The target was a nitroreductase from Actinomycetes, possibly one domain of a larger protein. Its binding site combined helices bearing hydrophobic side chains with a set of strands, and was bordered by many arginines and lysines. An 81-residue helical minibinder was edited against it, with each variant compared with the baseline, the best design up to that point. All structures and binding outcomes described here were computed, and none was measured.

Target sequence: MTGSQEAARRRARTRLLQKYLINPPSKLLTTLGLLRGHIILETTGRRSGKRRRTVLGAQRAGSVLWVVAEQGRHAGYVRNLISQPRVRVRVDGRWHDARATVLDQDDVDARLASFEDQKHVAMVRRFGTSLLTVSIELDGH

Starting binder sequence: DDDLLYFILSTFLQVAFILSNDDIDPEELKEIMTNLQKYVKENKDNMSPDSKKAYKSFQKFMEAYSKENPGFDFDFEFPFD

Backbone model:
Amino acid sequence: MTGSQEAARRRARTRLLQKYLINPPSKLLTTLGLLRGHIILETTGRRSGKRRRTVLGAQRAGSVLWVVAEQGRHAGYVRNLISQPRVRVRVDGRWHDARATVLDQDDVDARLASFEDQKHVAMVRRFGTSLLTVSIELDGH
Amino acid sequence: DDDLLYFILSTFLQVAFILSNDDIDPEELKEIMTNLQKYVKENKDNMSPDSKKAYKSFQKFMEAYSKENPGFDFDFEFPFD
């Protein structure tokens, strides 16, 4: 096995992901708008201990990122952050250390109404099965 | 129906990030895909052309990914025939 052959395969894989994710046949501009309202959350896998990244819709309010988990505690990233609340998050092009907290007593309807991205809110309300508020408090960055 | 379109695209983005991880949690991927396929099947007769195109693009991505990554085998159901 040669490094040159593996590098060529990785470049081809990257090109393929870019082709189908970035330039979809019908709705690139809609996808770009979707990305503006999203963060990347990095949690520690509760079973593996390995880093897990997912993309989430979020509303920033100062040093806090508000997330409403559509599947509540059934979501893998929610289970992970309950196990290890120290997380990392990418927002506005920068990585931050943060603490994630589940807020069982939060008013989810009021929380969703506070989001600027009401298209995201409509998706969450229609396709969510168990809505759960998560706060992500950015460390002193 | 723009809500379903956004759901498909959001799921596509989530899956692309999961597949970019150094290792893939197959239970997390299965959970996400099962939820998407449930709603696509429930709405298949009322899906907009844009939603159908987005879902087909997602299917093509997964097929191409499987081809480029031997050992990865994921059965993506496309209910429109």

In the starting model, the binder's first helix ran across the site, from the target's Met123 and Phe127 to its Ile40 and Val55. The second helix reached the target's His74 and Phe127, and the third lay against its Leu16 and Tyr20.

F7M, in the first helix, scored far below the baseline. The binder's Phe7 had rested against the target's Met123 and Phe127, and with methionine there the complex could no longer be modelled reliably. Methionine is hydrophobic too, so the loss suggested that this patch needed the breadth and rigidity of a ring.

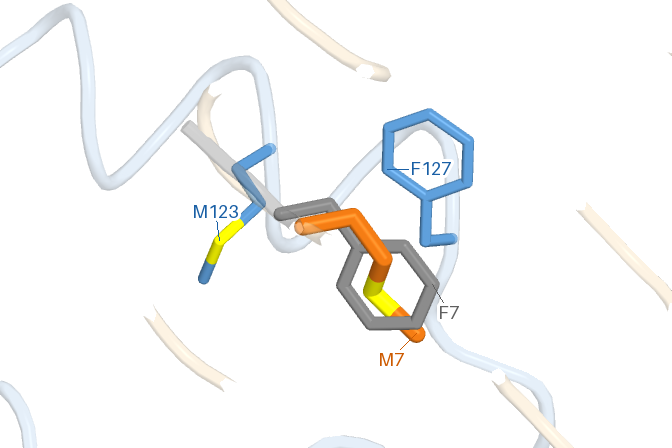
F7M laid onto the earlier pose beside the target's Met123 and Phe127, with the old side chain gray, the new one orange and target residues blue. Throughout, dashed lines are the polar contacts of just the one model drawn; only those that persist from model to model count as bonds in the text.

For L13M+F17N, the predicted effect was strongly negative. Further along the first helix, Leu13 had touched the target's Leu21 and Val55, and Phe17 its Ile40 and Val55. The variant had no dependable placement. A small polar amide is a poor substitute for a ring on such a surface, although the two swaps could not be judged separately.

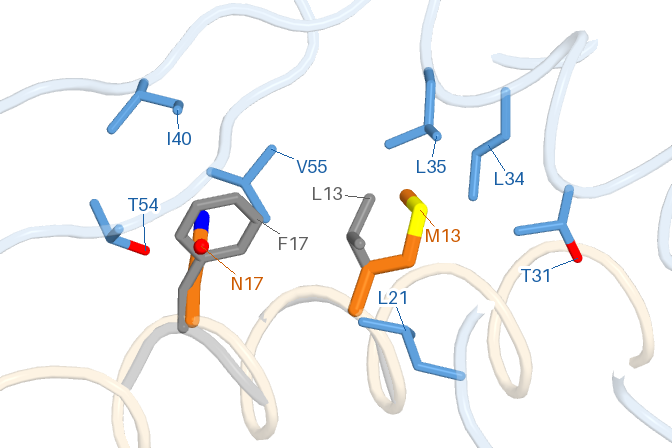
L13M+F17N laid onto the earlier pose, near the target's Leu21, Ile40 and Val55.

A16I scored level with the baseline and was not kept. The binder's Ala16 had only grazed the target's Leu21, whereas isoleucine packed against it. However, the binder's Phe12 lost its own contact with Leu21 and two third-helix contacts disappeared, perhaps cancelling the gain.

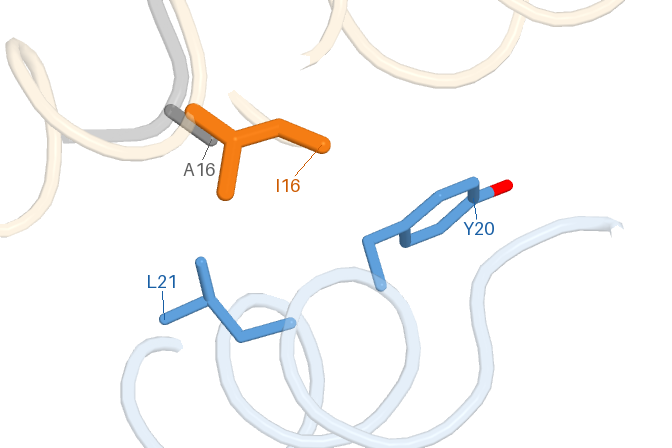
A16I beside the target's Tyr20 and Leu21.

S57M, in the third helix, was expected neither to help nor to hurt. Serine had touched the target's Pro25, while the longer methionine found no lasting partner. That small contact seemed dispensable.

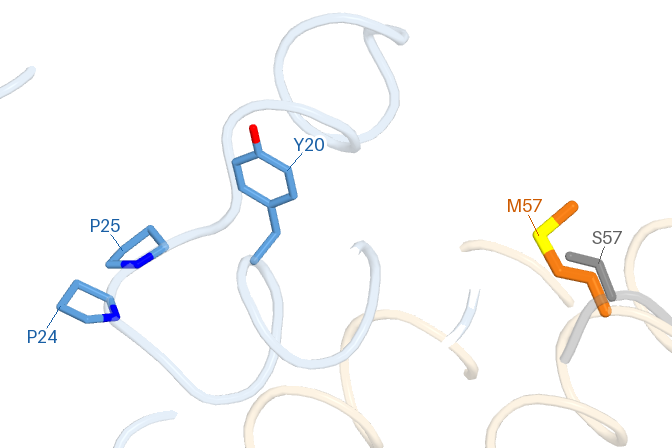
S57M near the target's Tyr20, Pro24 and Pro25.

F7K was expected to hurt severely. The ring's contacts with the target's Met123 and Phe127 gave way to an uncertain binding mode. Like methionine, lysine lacks a flat aromatic face, and it also brings a charge that is costly to bury.

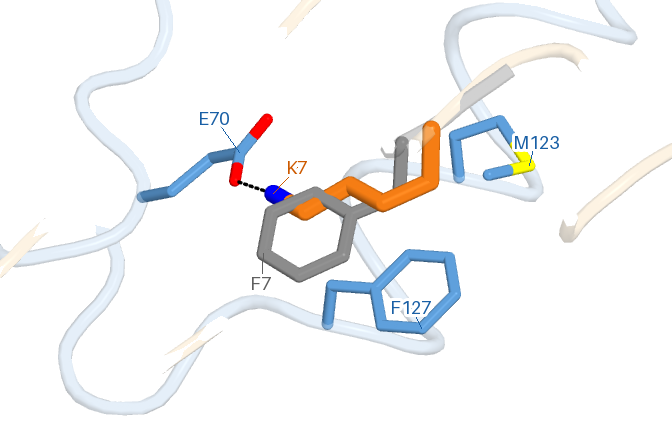
F7K with the target's Glu70, Met123 and Phe127.

The double swap F17K+N21E fell far below the baseline in the predictions. It removed the binder's ring from the target's Ile40 and Val55, and changed a loop asparagine that had brushed the target's Arg52 and Arg53. No convincing complex emerged. Glutamate might suit those arginines, so lysine on a hydrophobic patch was the likelier cause, but neither swap was tried alone.

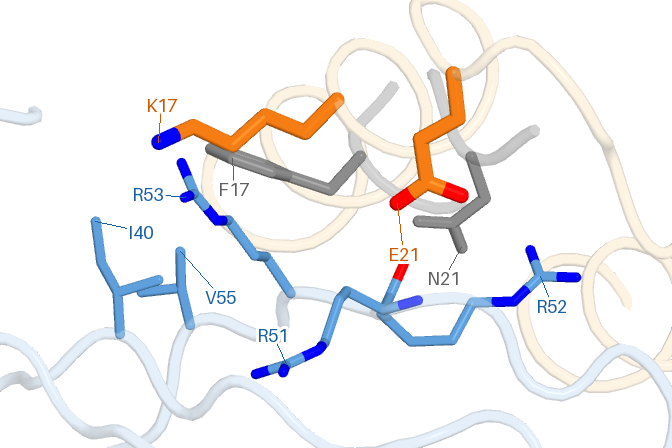
F17K+N21E with the target's Ile40, Val55 and Arg51 to Arg53.

With L5V, predicted binding was essentially unchanged. Neither leucine nor valine held a consistent contact from this first-helix position, which probably explained the tolerance. A few contacts shifted elsewhere, and the starting design remained the baseline.

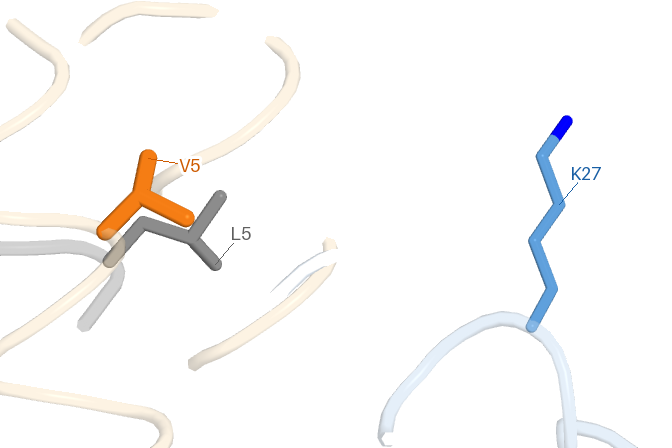
L5V near the target's Lys27.

Q14L had a large negative predicted effect. The binder's Gln14 had made only glancing contact with the target's Thr54 and Val55, and the leucine variant could not be placed with confidence. So faint a contact did not explain the result. One possibility was that the exposed backbone of the target's strand needed a hydrogen-bonding partner, which leucine's side chain cannot be.

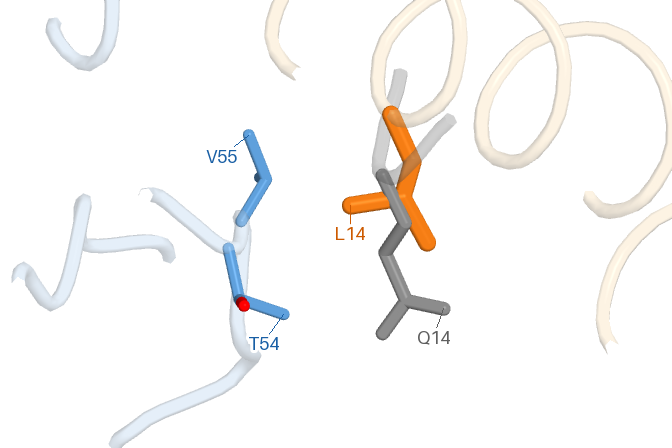
Q14L beside the target's Thr54 and Val55.

Y6L scored below the baseline, though less drastically. Tyr6, in the first helix, had lain against the target's Lys119, and without it the pose became uncertain. Leucine offers neither a ring for a lysine chain to lie along nor a hydroxyl, and either loss could have mattered.

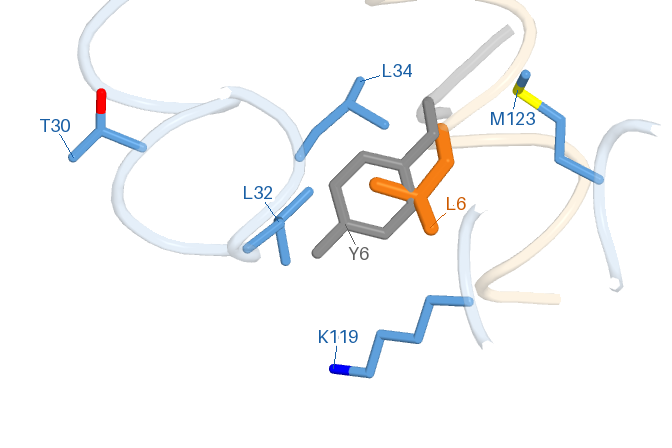
Y6L with the target's Leu32, Leu34, Lys119 and Met123.

The predicted effect of F7V was heavily negative. Valine is short and probably could not span the target's Met123 and Phe127 as the ring had, and again no reliable pose resulted. Flexible, charged and small branched replacements had now all fared badly, pointing to a need for a large, flat hydrophobic group.

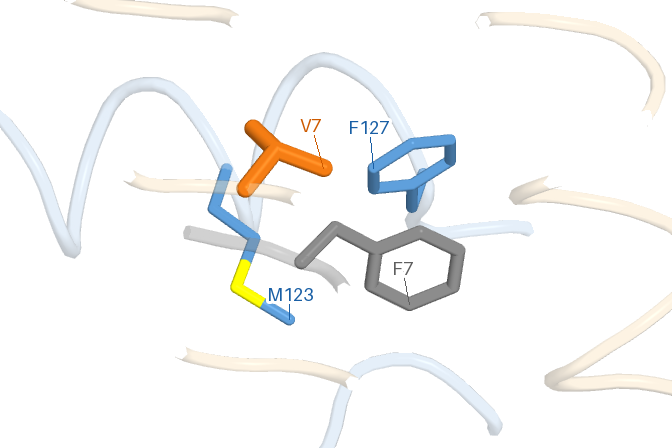
F7V facing the target's Met123 and Phe127.

E31L, in the second helix, scored far above the baseline and replaced it. Glutamate had touched only the target's His74, whereas leucine packed against both His74 and Gln71. The glutamate had formed no salt bridge, so a nonpolar side chain plausibly covered this loop without the cost of stripping water from a charge. Elsewhere, the binder's Tyr6 gained a hydrogen bond to the target's Asp117.

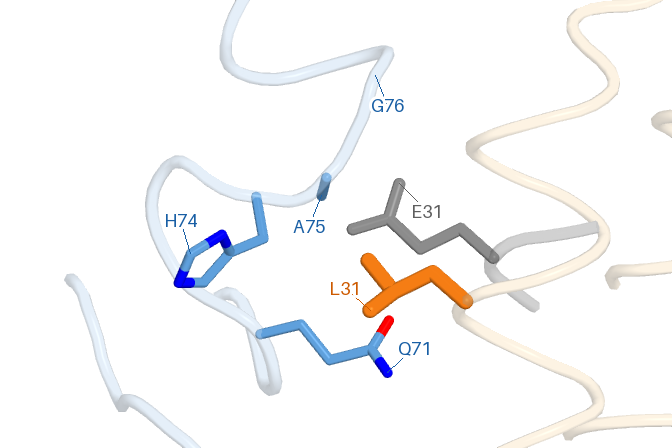
E31L against the target's Gln71, His74, Ala75 and Gly76.

S10F, made on that new baseline, was expected to help and was carried forward. The first-helix serine had scarcely reached the target's Leu34, His38 and Met123. Phenylalanine settled against the target's His38, Leu56, His120 and Met123, apparently filling space that serine had left empty. The binder's Tyr6 also changed partners, hydrogen-bonding to those two histidines instead of Asp117.

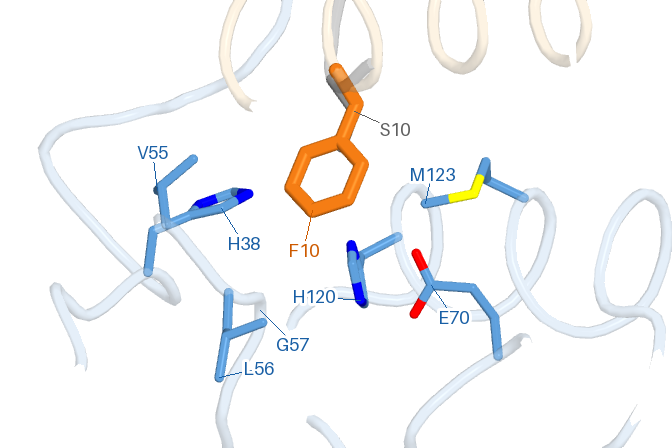
S10F among the target's His38, Val55, Leu56, His120 and Met123.

E28L was expected to hurt badly. In the second helix, Glu28 had packed on the target's Gly76 and hydrogen-bonded to the backbone of its Tyr77. Leucine did neither and merely skimmed the target's Thr54, while the binder's Asp3 lost a salt bridge to the target's Arg126. The same kind of swap had been favorable at position 31, but this glutamate had a polar partner that leucine could not satisfy.

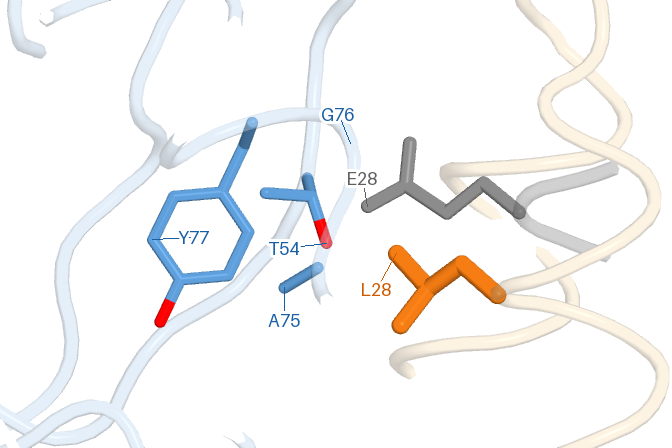
E28L near the target's Thr54, Gly76 and Tyr77.

For L9S+Y39H, the predicted effect was positive, and the pair entered the baseline. In the first helix, Leu9 had touched the target's Leu28 and Leu32, and serine now touched its Thr31 and Leu32. In the second, histidine kept the tyrosine's contact with the target's Phe127. The binder's Leu5, Phe10 and Phe12 gained packing on the target's Thr31, Val55 and Leu28, respectively. A smaller residue may have let the first helix seat better, but neither swap could be credited alone.

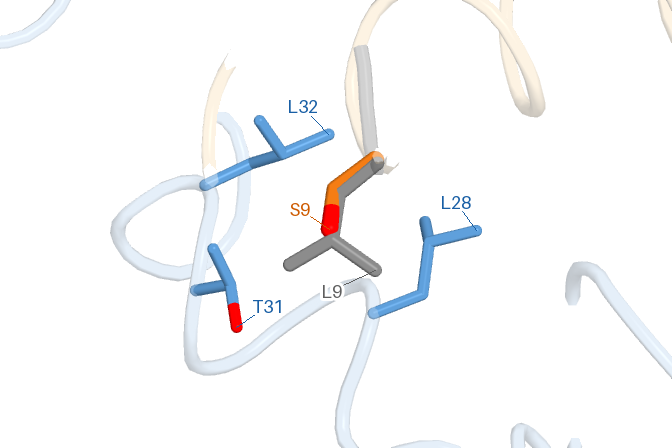
L9S beside the target's Leu28, Thr31 and Leu32.

A64D scored about the same as the baseline and was set aside. The third-helix alanine had no persistent contact by this stage, while aspartate touched the target's Leu16 and hydrogen-bonded to its Tyr20. An exposed hydrogen bond competes with water, which may be why it added nothing evident.

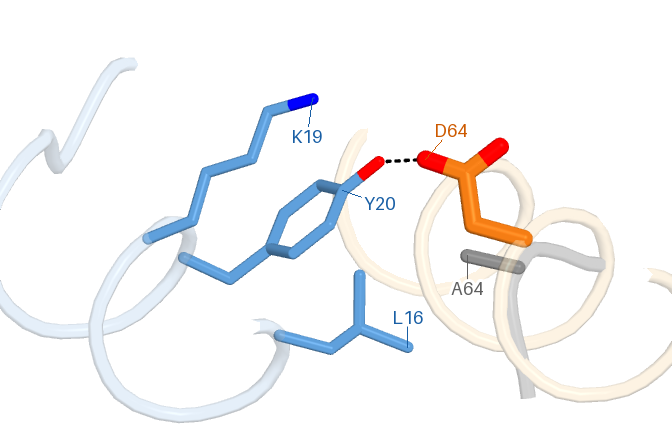
A64D with the target's Leu16, Lys19 and Tyr20.

The predicted effect of D3L was neutral, so aspartate stayed. At the start of the first helix, Asp3 had formed a salt bridge with the target's Arg126. Leucine instead packed on the target's Ala122, Met123, Arg126 and Phe127, and the binder's Asp1 also lost its bridge to Arg126. Broader packing seemed to have been traded roughly evenly for charge pairing.

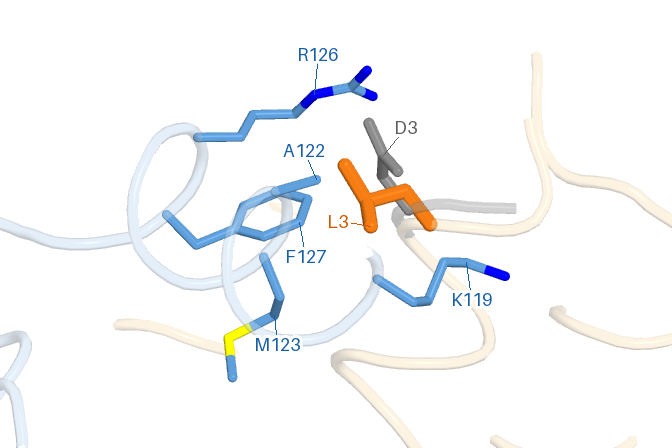
D3L against the target's Ala122, Met123, Arg126 and Phe127.

F12Q+Q14D, both in the first helix, scored far below the baseline. Phe12 had packed on the target's Leu28, and its glutamine replacement touched the target's Leu21 instead. The binder's Gln14, which by now hydrogen-bonded to the backbone of the target's Val55, became an aspartate that hardly reached that residue. Either swap could have been responsible. The result was consistent with Q14L if position 14 needed both the reach and the amide of glutamine.

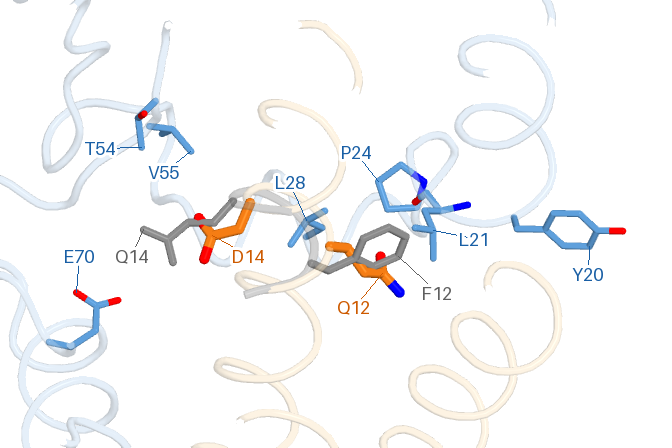
F12Q+Q14D with the target's Leu21, Leu28, Thr54 and Val55.

N21D+E28D made no appreciable predicted difference and was not adopted. The binder's loop residue Asn21 had packed on the target's Arg52 and hydrogen-bonded to the backbone of its Arg53, contacts that aspartate largely gave up. At position 28, aspartate exchanged the contacts with the target's Gly76 and Tyr77 for a salt bridge to its Arg46. Other salt bridges rearranged nearby. Unlike leucine, the shorter acid still found a polar partner, which may have preserved the balance.

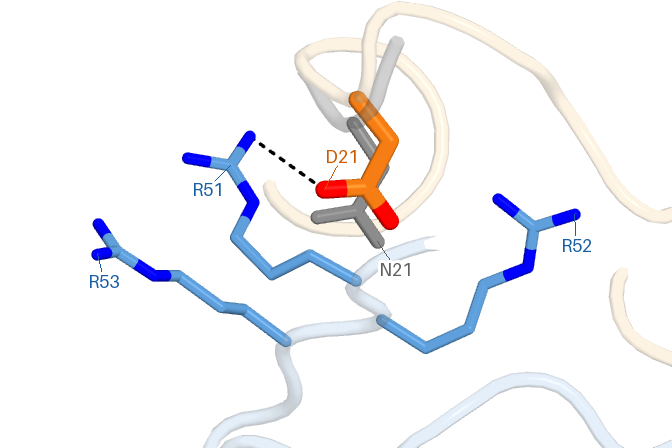
N21D beside the target's Arg51, Arg52 and Arg53.

The best design overall carried L9S+S10F+E31L+Y39H. It scored far above the starting design, and its interface was predicted with confidence.

Final binder sequence: DDDLLYFISFTFLQVAFILSNDDIDPEELKLIMTNLQKHVKENKDNMSPDSKKAYKSFQKFMEAYSKENPGFDFDFEFPFD

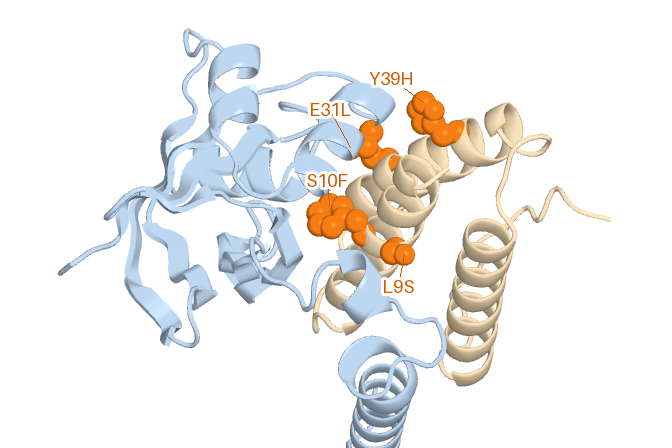
The whole final complex, with the target pale blue, the binder pale orange and the side chains that differ from the start shown as orange spheres.

For this target, the predictions favored a first helix with an aromatic face. That meant phenylalanine at binder position 7 against the target's Met123 and Phe127, another at 10 among its His38, Leu56, His120 and Met123, and tyrosine at 6 to pack and hydrogen-bond beside them. The binder's Phe12, Leu13 and Phe17 extended the hydrophobic surface, although they were changed only in paired swaps. On the second helix, leucine was strongly preferred to glutamate at position 31, over the target's Gln71 and His74. Serine at 9 and histidine at 39 were favored as a pair.

Around this core, the models favored glutamine at binder position 14 for the backbone of the target's Val55, and an acid at 28 near its Tyr77 and Arg46. The binder's Asp23, Asp25 and Glu27 paired with the arginine-rich border, though they were never varied. Positions 3, 5, 16, 57 and 64 tolerated the swaps tried without predicted benefit. The changes to avoid, by these predictions, were removing rings from the first helix, putting charged or polar groups in their place, and substituting leucine for the polar side chains that met the target's backbone.